# Mutating a minibinder against a Moraxella atlantae 2OG-Fe(II) oxygenase

The starting design was a 70-residue minibinder that lay against a 2OG-Fe(II) oxygenase from Moraxella atlantae, using a helix, a strand and neighbouring loops. All structures and binding effects described here were computed, and however plausible, they remain unmeasured predictions.

Target sequence: MANDGFLLIDDCFAVPALHALQAESGFIDYRLANLTAGRHARDIRGDRIRWLDETCPYGLAYLRAIERLANWFNATLFTGIRHCEAHYACYPAGFGYQWHTDNPQGRDERVLSAVFYLNDDWHAADGGELVLIDAYGGTQTCQPQANRLLVFNSDLRHQVNTTQRTRYSIATWLRRDVAVV

Starting binder: MKVYRLNDDEFLVVMDNGYRAIVDPNTTDDQAELVVDMYEDGEAPFGPDSDDEENRRIPRIRISPGAFRP

Structure prediction before any mutation:
Amino acid sequence: MANDGFLLIDDCFAVPALHALQAESGFIDYRLANLTAGRHARDIRGDRIRWLDETCPYGLAYLRAIERLANWFNATLFTGIRHCEAHYACYPAGFGYQWHTDNPQGRDERVLSAVFYLNDDWHAADGGELVLIDAYGGTQTCQPQANRLLVFNSDLRHQVNTTQRTRYSIATWLRRDVAVV
Amino acid sequence: MKVYRLNDDEFLVVMDNGYRAIVDPNTTDDQAELVVDMYEDGEAPFGPDSDDEENRRIPRIRISPGAFRP
């Protein structure tokens, strides 16, 4: 893999695009995220999600932008990305997501993970940080503040600290496998 | 692109199309070119907030040392 770190961009998108995503994230319906460990594993993974489809036009515009970024990665880093998918995520107060990778059990379909954050006026006391272990064993901590894009190798261990207020994001995967129709 | 040191912790990258970004001082020329390529087409959502340079946002980019290099 040509990429074993992270890329973090603040003030990433034009403000009208950010506002459209924030508004859409507030109007859509969310469902509990599934774990194979059962339907009540909210102490492990506490987000509610909405996979992007034709009913999320602003989310799809975000996803097309990530596909252009994926083309760039492919051309310069030879990452072999073929498909991108994403969902909105909403963590209610009191919830987080325990340590994991996005490629469990030796899987390798996901090349890069990306998270775009949607939360205005985020303070340290609000919690909800993404904590990432980089390829050198160092810890990186990322507040979920609006207009921040975090891109990282999907094999890196990470968690979401318990949030003290509702936390919105778009979780995204840049995948090497071909999309199944 | 042109690169200017703003202070001990920040470099300013000015792109040929007039877009600006702030990177940390450990950012290599190859990593800075990554940032430039990402923003150069000017299309939404990466495009500028305004045609007026004074009102454009300035992205701040941090990259792991050595990561995302061609």

The binder's fourth strand ran alongside a target strand, with Arg60, Arg62 and Ser64 making backbone hydrogen bonds to target Asp10, Leu8 and Phe6, respectively. Its first helix covered a largely nonpolar surface including target Ile9, Phe13, Ala65 and Trp72, and binder Asp41 formed a salt bridge with target Arg68. Near the binder's C-terminus, Phe68 nestled among target Phe6, Leu7, Phe73, Leu77 and Leu112. Each candidate was made from, and compared with, the baseline, meaning the best design so far.

1. The first candidate combined D37E and P45E, and predicted affinity decreased sharply. In the binder's helix, Asp37 had rested on target Trp72, while Pro45 had packed against target Phe13 and Ala65 and made a backbone hydrogen bond to Ala14. The candidate had no reliable pose. A charge beside that nonpolar patch may have been costly, but the two mutations could not be separated.

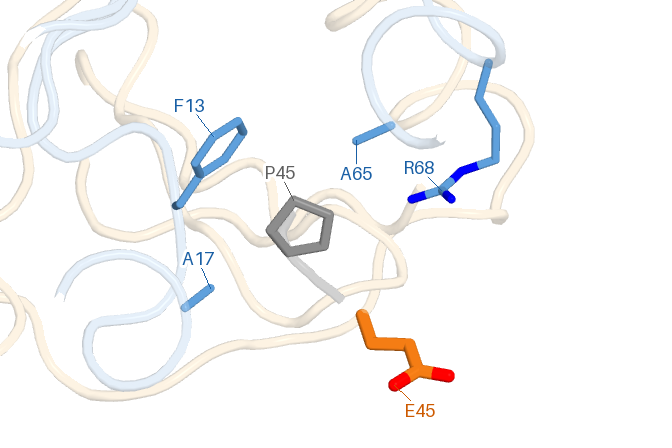
P45E is overlaid on the baseline pose, with the old side chain gray, the new one orange, and target Phe13, Ala17, Ala65 and Arg68 blue. These views use one predicted model apiece and draw its polar contacts as dashes; the text follows the consensus of the predictions, so the two can differ.

2. Y39V with G47I also brought a large decrease in predicted affinity. Tyr39, in the binder's helix, had hydrogen-bonded to the backbone of target Cys12, and loop residue Gly47 had only grazed target Ala14. No convincing complex emerged. Valine lacks tyrosine's ring and reach, and isoleucine restricts a backbone that glycine leaves flexible, so either could have contributed.

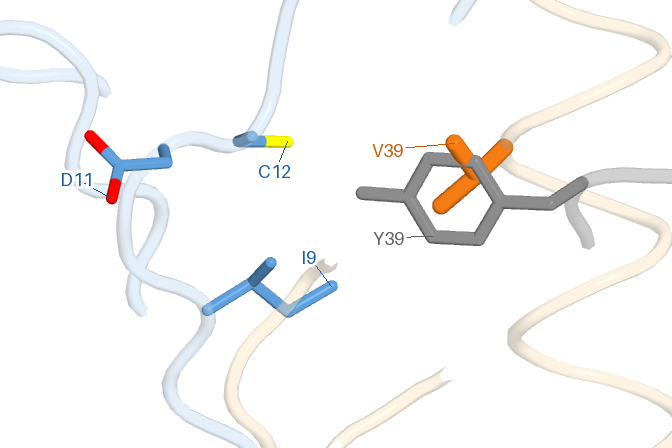
Y39V is placed on the baseline pose beside target Ile9, Asp11 and Cys12.

3. Predicted affinity decreased steeply with P59Y. Binder Pro59, just before the pairing strand, had made only glancing contact with target Ile9, Asp10 and Asp11, which hardly explained why the pose became uncertain. Proline's rigidity may have helped position the strand.

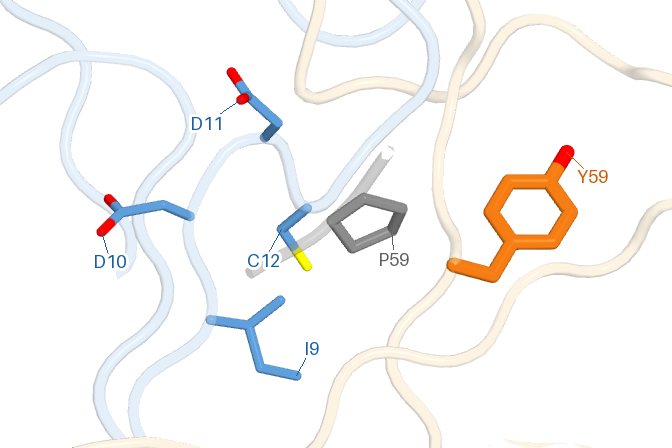
P59Y is overlaid on the baseline pose near target Ile9, Asp10, Asp11 and Cys12.

4. Pairing the loop mutations D49I and F68Y decreased predicted affinity greatly. Binder Asp49 had leaned on target Ala14, and Phe68 had occupied the hydrophobic cluster around target Leu7, Phe73 and Leu112. The candidate could not be placed with confidence. Burying a hydroxyl among nonpolar groups is often unfavorable, though D49I may have shared the blame.

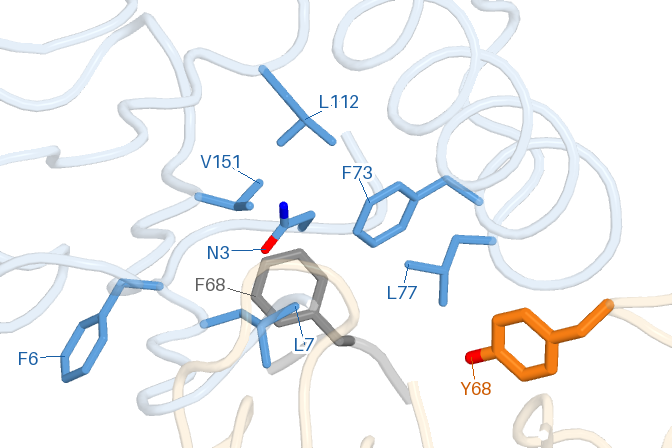
F68Y is shown on the baseline pose among target Phe6, Leu7, Phe73, Leu77 and Leu112.

5. With I61M, predicted affinity decreased substantially. Ile61 had packed on target Ile9 from the binder's pairing strand, and the methionine version had no dependable pose. Both residues are hydrophobic, but isoleucine's β-branched shape favors strands and may have held this one better.

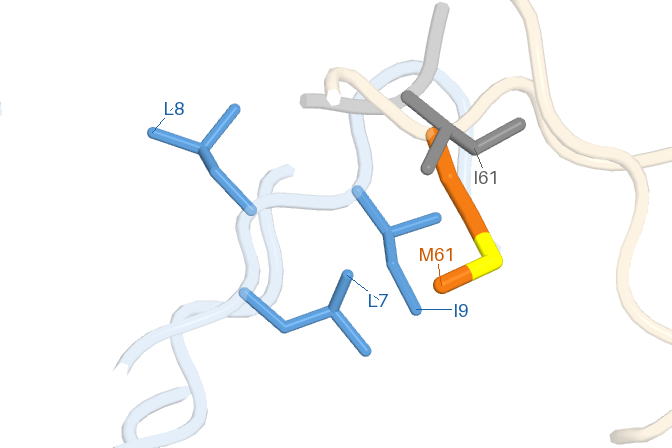
I61M is shown next to target Leu7, Leu8 and Ile9.

6. The helix mutations L34A and A44E together produced a large decrease in predicted affinity. Binder Leu34 had packed against target Trp72, whereas Ala44 had no lasting target contact. The binding mode became unclear. Alanine would cover much less of the tryptophan, although the added charge at position 44 could also have mattered.

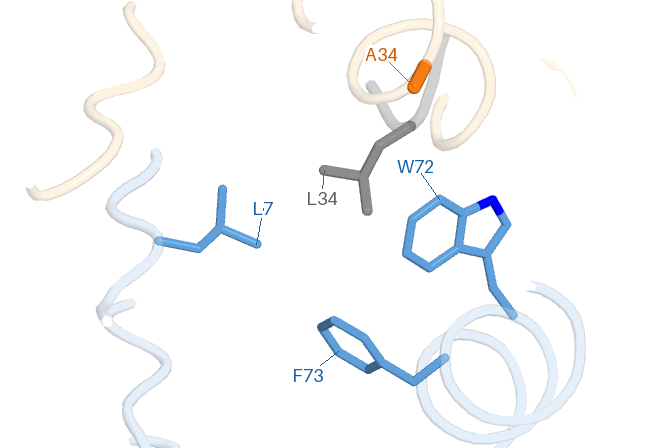
L34A is laid onto the baseline pose near target Leu7, Trp72 and Phe73.

7. Y39N alone decreased predicted affinity sharply. Binder Tyr39 had hydrogen-bonded to the backbone of target Cys12, and although asparagine can also donate hydrogen bonds, no credible pose resulted. Together with the Y39V candidate, this suggested that the position needed a large ring.

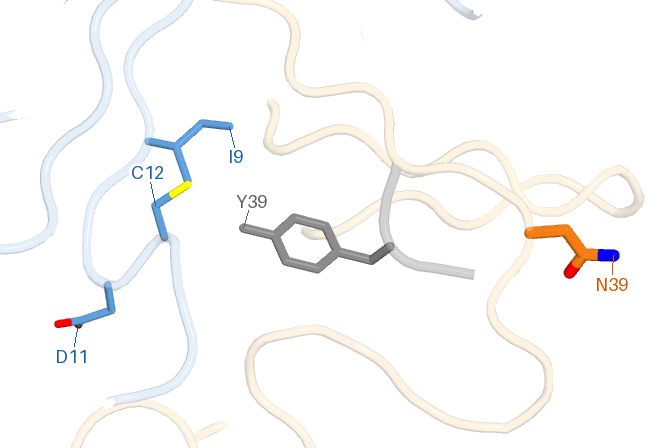
Y39N is overlaid on the baseline pose beside target Ile9, Asp11 and Cys12.

8. For P65Y, the decrease in predicted affinity was large. Binder Pro65, in the loop after the pairing strand, had only brushed target Tyr136, yet the candidate had no trustworthy placement. The proline may have mattered mainly by shaping the loop leading to binder Phe68.

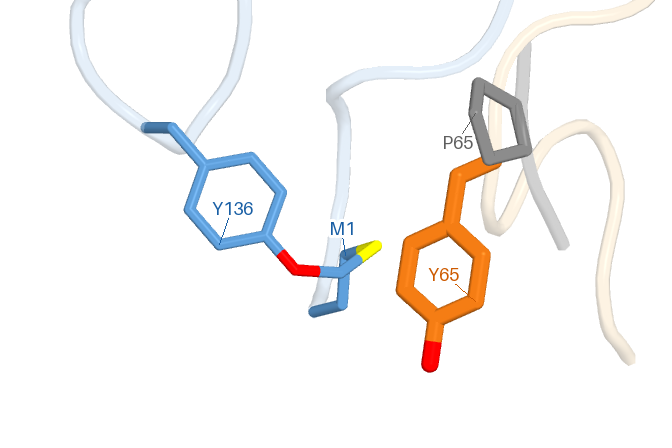
P65Y is shown with target Met1 and Tyr136.

9. At the same position, P65L decreased predicted affinity greatly. Leucine packed on target Trp72, where proline had grazed Tyr136, suggesting a shifted pose. Binder Gly47 and Ser64 gained backbone hydrogen bonds to target Ala14 and Gly5, and Arg57 reached target Val15. However, Arg57 lost its bonds to the backbone of target Asp11 and Cys12, and binder Asp49 left Ala14. Again, proline seemed to set the loop's geometry.

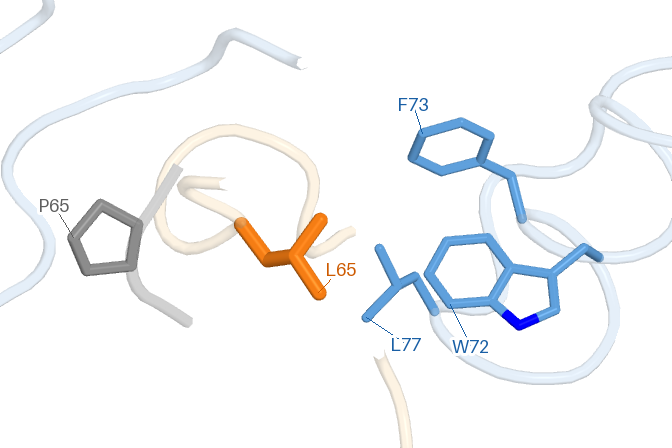
P65L is shown near target Trp72, Phe73 and Leu77, with the old binder laid onto the new pose.

10. Predicted affinity decreased with P70Q. The binder's last residue had lightly touched target Thr76 and Leu77, but glutamine kept no steady contact, and binder Phe68 lost its packing on target Gly5. The tail may have been held less securely.

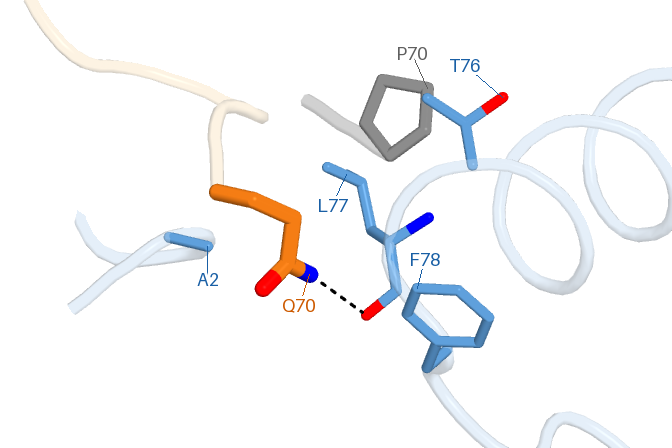
P70Q is shown near target Thr76, Leu77 and Phe78, with the old binder laid onto the new pose.

11. D37Y caused a steep decrease in predicted affinity. Binder Asp37 had lain against target Trp72, and tyrosine left the complex unresolved. Since the candidate containing D37E had also fared poorly, longer side chains may have fitted badly here.

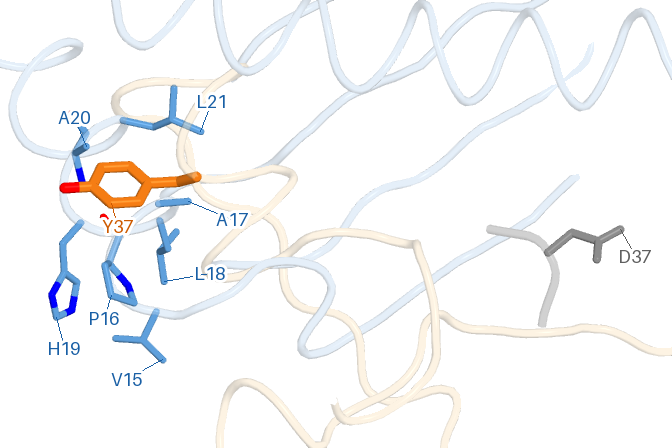
D37Y is laid onto the baseline pose, with target residues Val15 through Leu21 drawn.

12. Combining Y39F and G42M in the binder's helix increased predicted affinity. Phe39 gave up the hydrogen bond to target Cys12 but packed on Ile9, Cys12 and Phe13. Gly42 had made no steady contact, whereas Met42 reached target Phe13, Ala17, Leu21, Ala61, Tyr62 and Ala65. Its flexible, nonpolar chain plausibly filled a hydrophobic recess, though this candidate could not divide the credit. Both mutations entered the baseline.

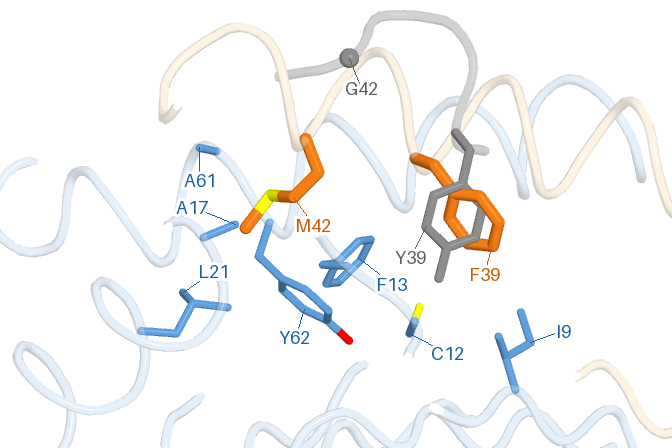
G42M and Y39F are shown among target Ile9, Cys12, Phe13, Ala17, Leu21, Ala61 and Tyr62, with the old binder laid onto the new pose.

13. D49V decreased predicted affinity. In the new baseline, binder Asp49 packed on target Ala14 and Val15 and hydrogen-bonded to the Val15 backbone, while valine kept only the Ala14 contact. Binder Arg57 also lost its bonds to the backbone of target Asp11, Cys12 and Phe13. New contacts from binder Glu43, Asn55 and Arg57 to target Ala14 or Val15 apparently did not compensate. Exposed backbone here seemed to favor a polar partner.

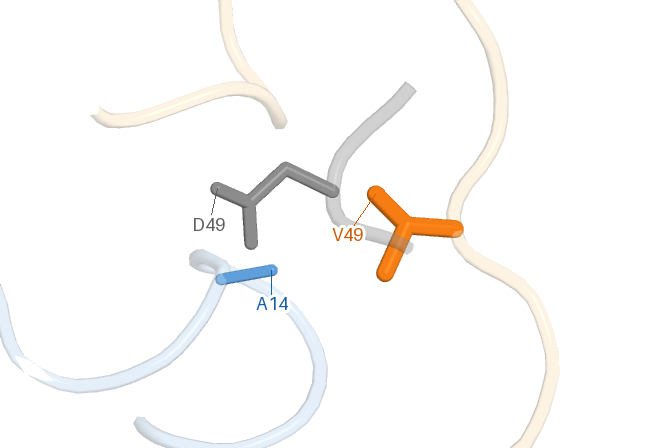
D49V is shown beside target Ala14, with the old binder laid onto the new pose.

14. Predicted affinity increased with P45V, which was carried forward. By then binder Pro45 had no steady target contact, and valine only skimmed target Ala61. Elsewhere, binder Leu34 and Asp37 gained packing on target Arg68, and Met38 on Ile66, while Phe68 lost target Leu77. Removing a helical proline for an uncharged residue may have let the helix settle more closely.

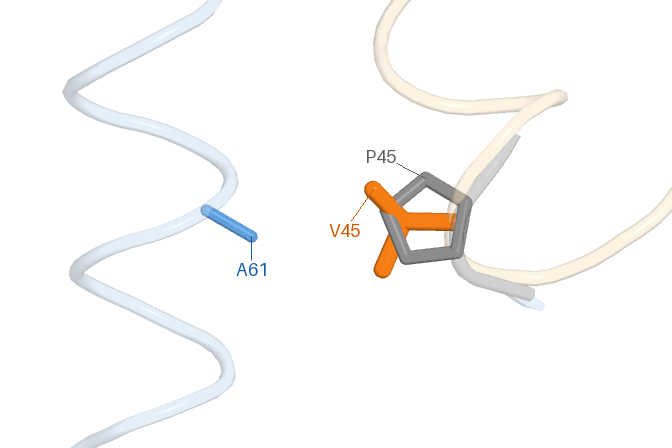
P45V is shown next to target Ala61.

15. I63T increased predicted affinity and joined the baseline. Like isoleucine, threonine packed on target Leu7 and offered a β-branched shape suited to the binder's strand. Binder Asp30, Phe39 and Met42 picked up contacts with target Trp72, Ala14 and Ala61, respectively. Meanwhile Phe39 left target Ile9, and binder Arg57 lost its bonds to the backbone of target Asp11 and Cys12. These exchanges did not clearly explain the gain.

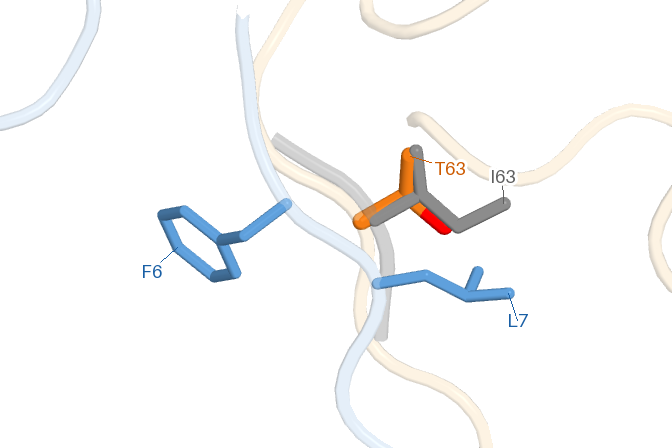
I63T is shown alongside target Phe6 and Leu7.

16. With P70R, predicted affinity was essentially unchanged, so the baseline stayed. Arginine packed on target Thr76, as the binder's proline did by this stage, and binder Asp37 gained a salt bridge to target Arg68. Keeping the Thr76 contact may have distinguished arginine from glutamine, although their baselines differed.

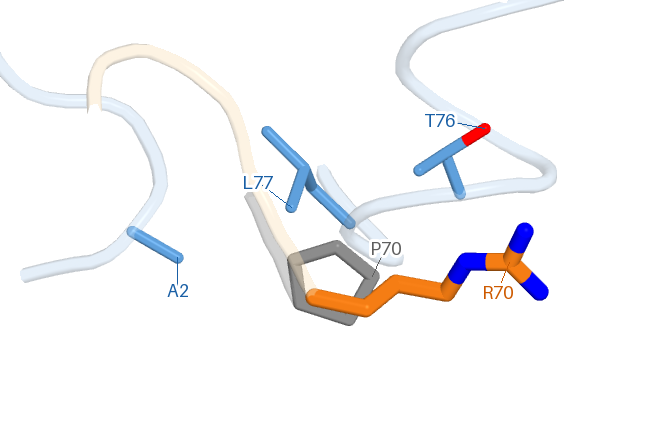
P70R is shown near target Ala2, Thr76 and Leu77.

17. The reversion F39Y left predicted affinity about level and was not adopted. Binder Tyr39 kept phenylalanine's packing on target Phe13 and Ala14 but not Cys12, and the salt bridge from binder Asp37 to target Arg68 appeared again. Either ring therefore seemed acceptable, pointing to G42M as the likelier source of the gain in candidate 12.

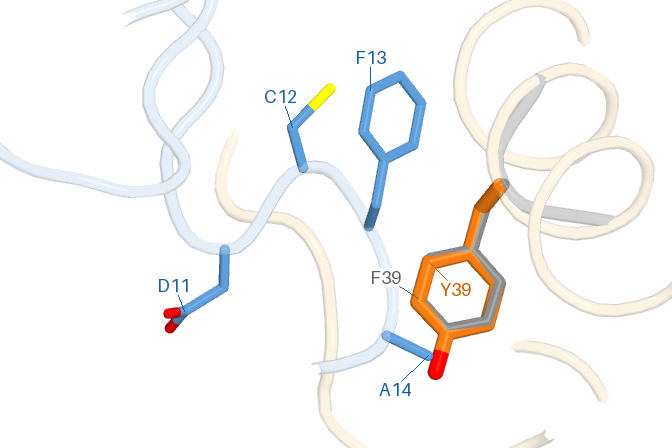
F39Y is shown beside target Asp11, Cys12, Phe13 and Ala14.

The best design overall was candidate 15, carrying Y39F, G42M, P45V and I63T. Its interface was modelled with confidence, and its predicted affinity was far above that of the starting design.

Final binder: MKVYRLNDDEFLVVMDNGYRAIVDPNTTDDQAELVVDMFEDMEAVFGPDSDDEENRRIPRIRTSPGAFRP

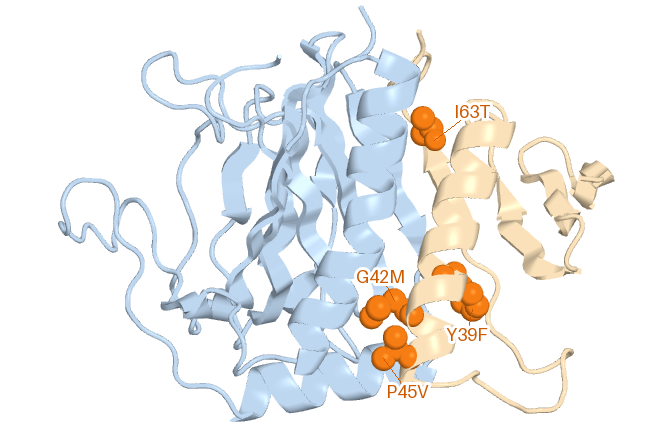
The final complex shows the target in pale blue and the binder in pale orange, with side chains that differ from the start as orange spheres.

For this target, the predictions favored a paired strand flanked by hydrophobic packing. Binder positions 60, 62 and 64 supplied backbone hydrogen bonds, with β-branched Ile61 and Thr63 between them. Binder Phe68 occupied the cluster around target Leu7, Phe73 and Leu112. In the helix, the favored arrangement had an aromatic ring at 39, methionine at 42 against target Phe13 and Tyr62, and valine in place of proline at 45. Binder Leu34, Met38 and Phe46 extended the nonpolar face, while Asp41 paired with target Arg68 and Asp49 bonded to the backbone of target Val15.

The predictions argued against replacing binder Pro59 or Pro65 with bulky residues, shrinking position 39, or using tyrosine at 37, valine at 49, methionine at 61 or glutamine at 70. L34A, P45E and F68Y also looked risky, but each was tried only alongside another mutation. Added hydrophobic bulk was favored where a nonpolar recess could receive it, and even lightly touching residues deserved care when they might shape the binder's backbone.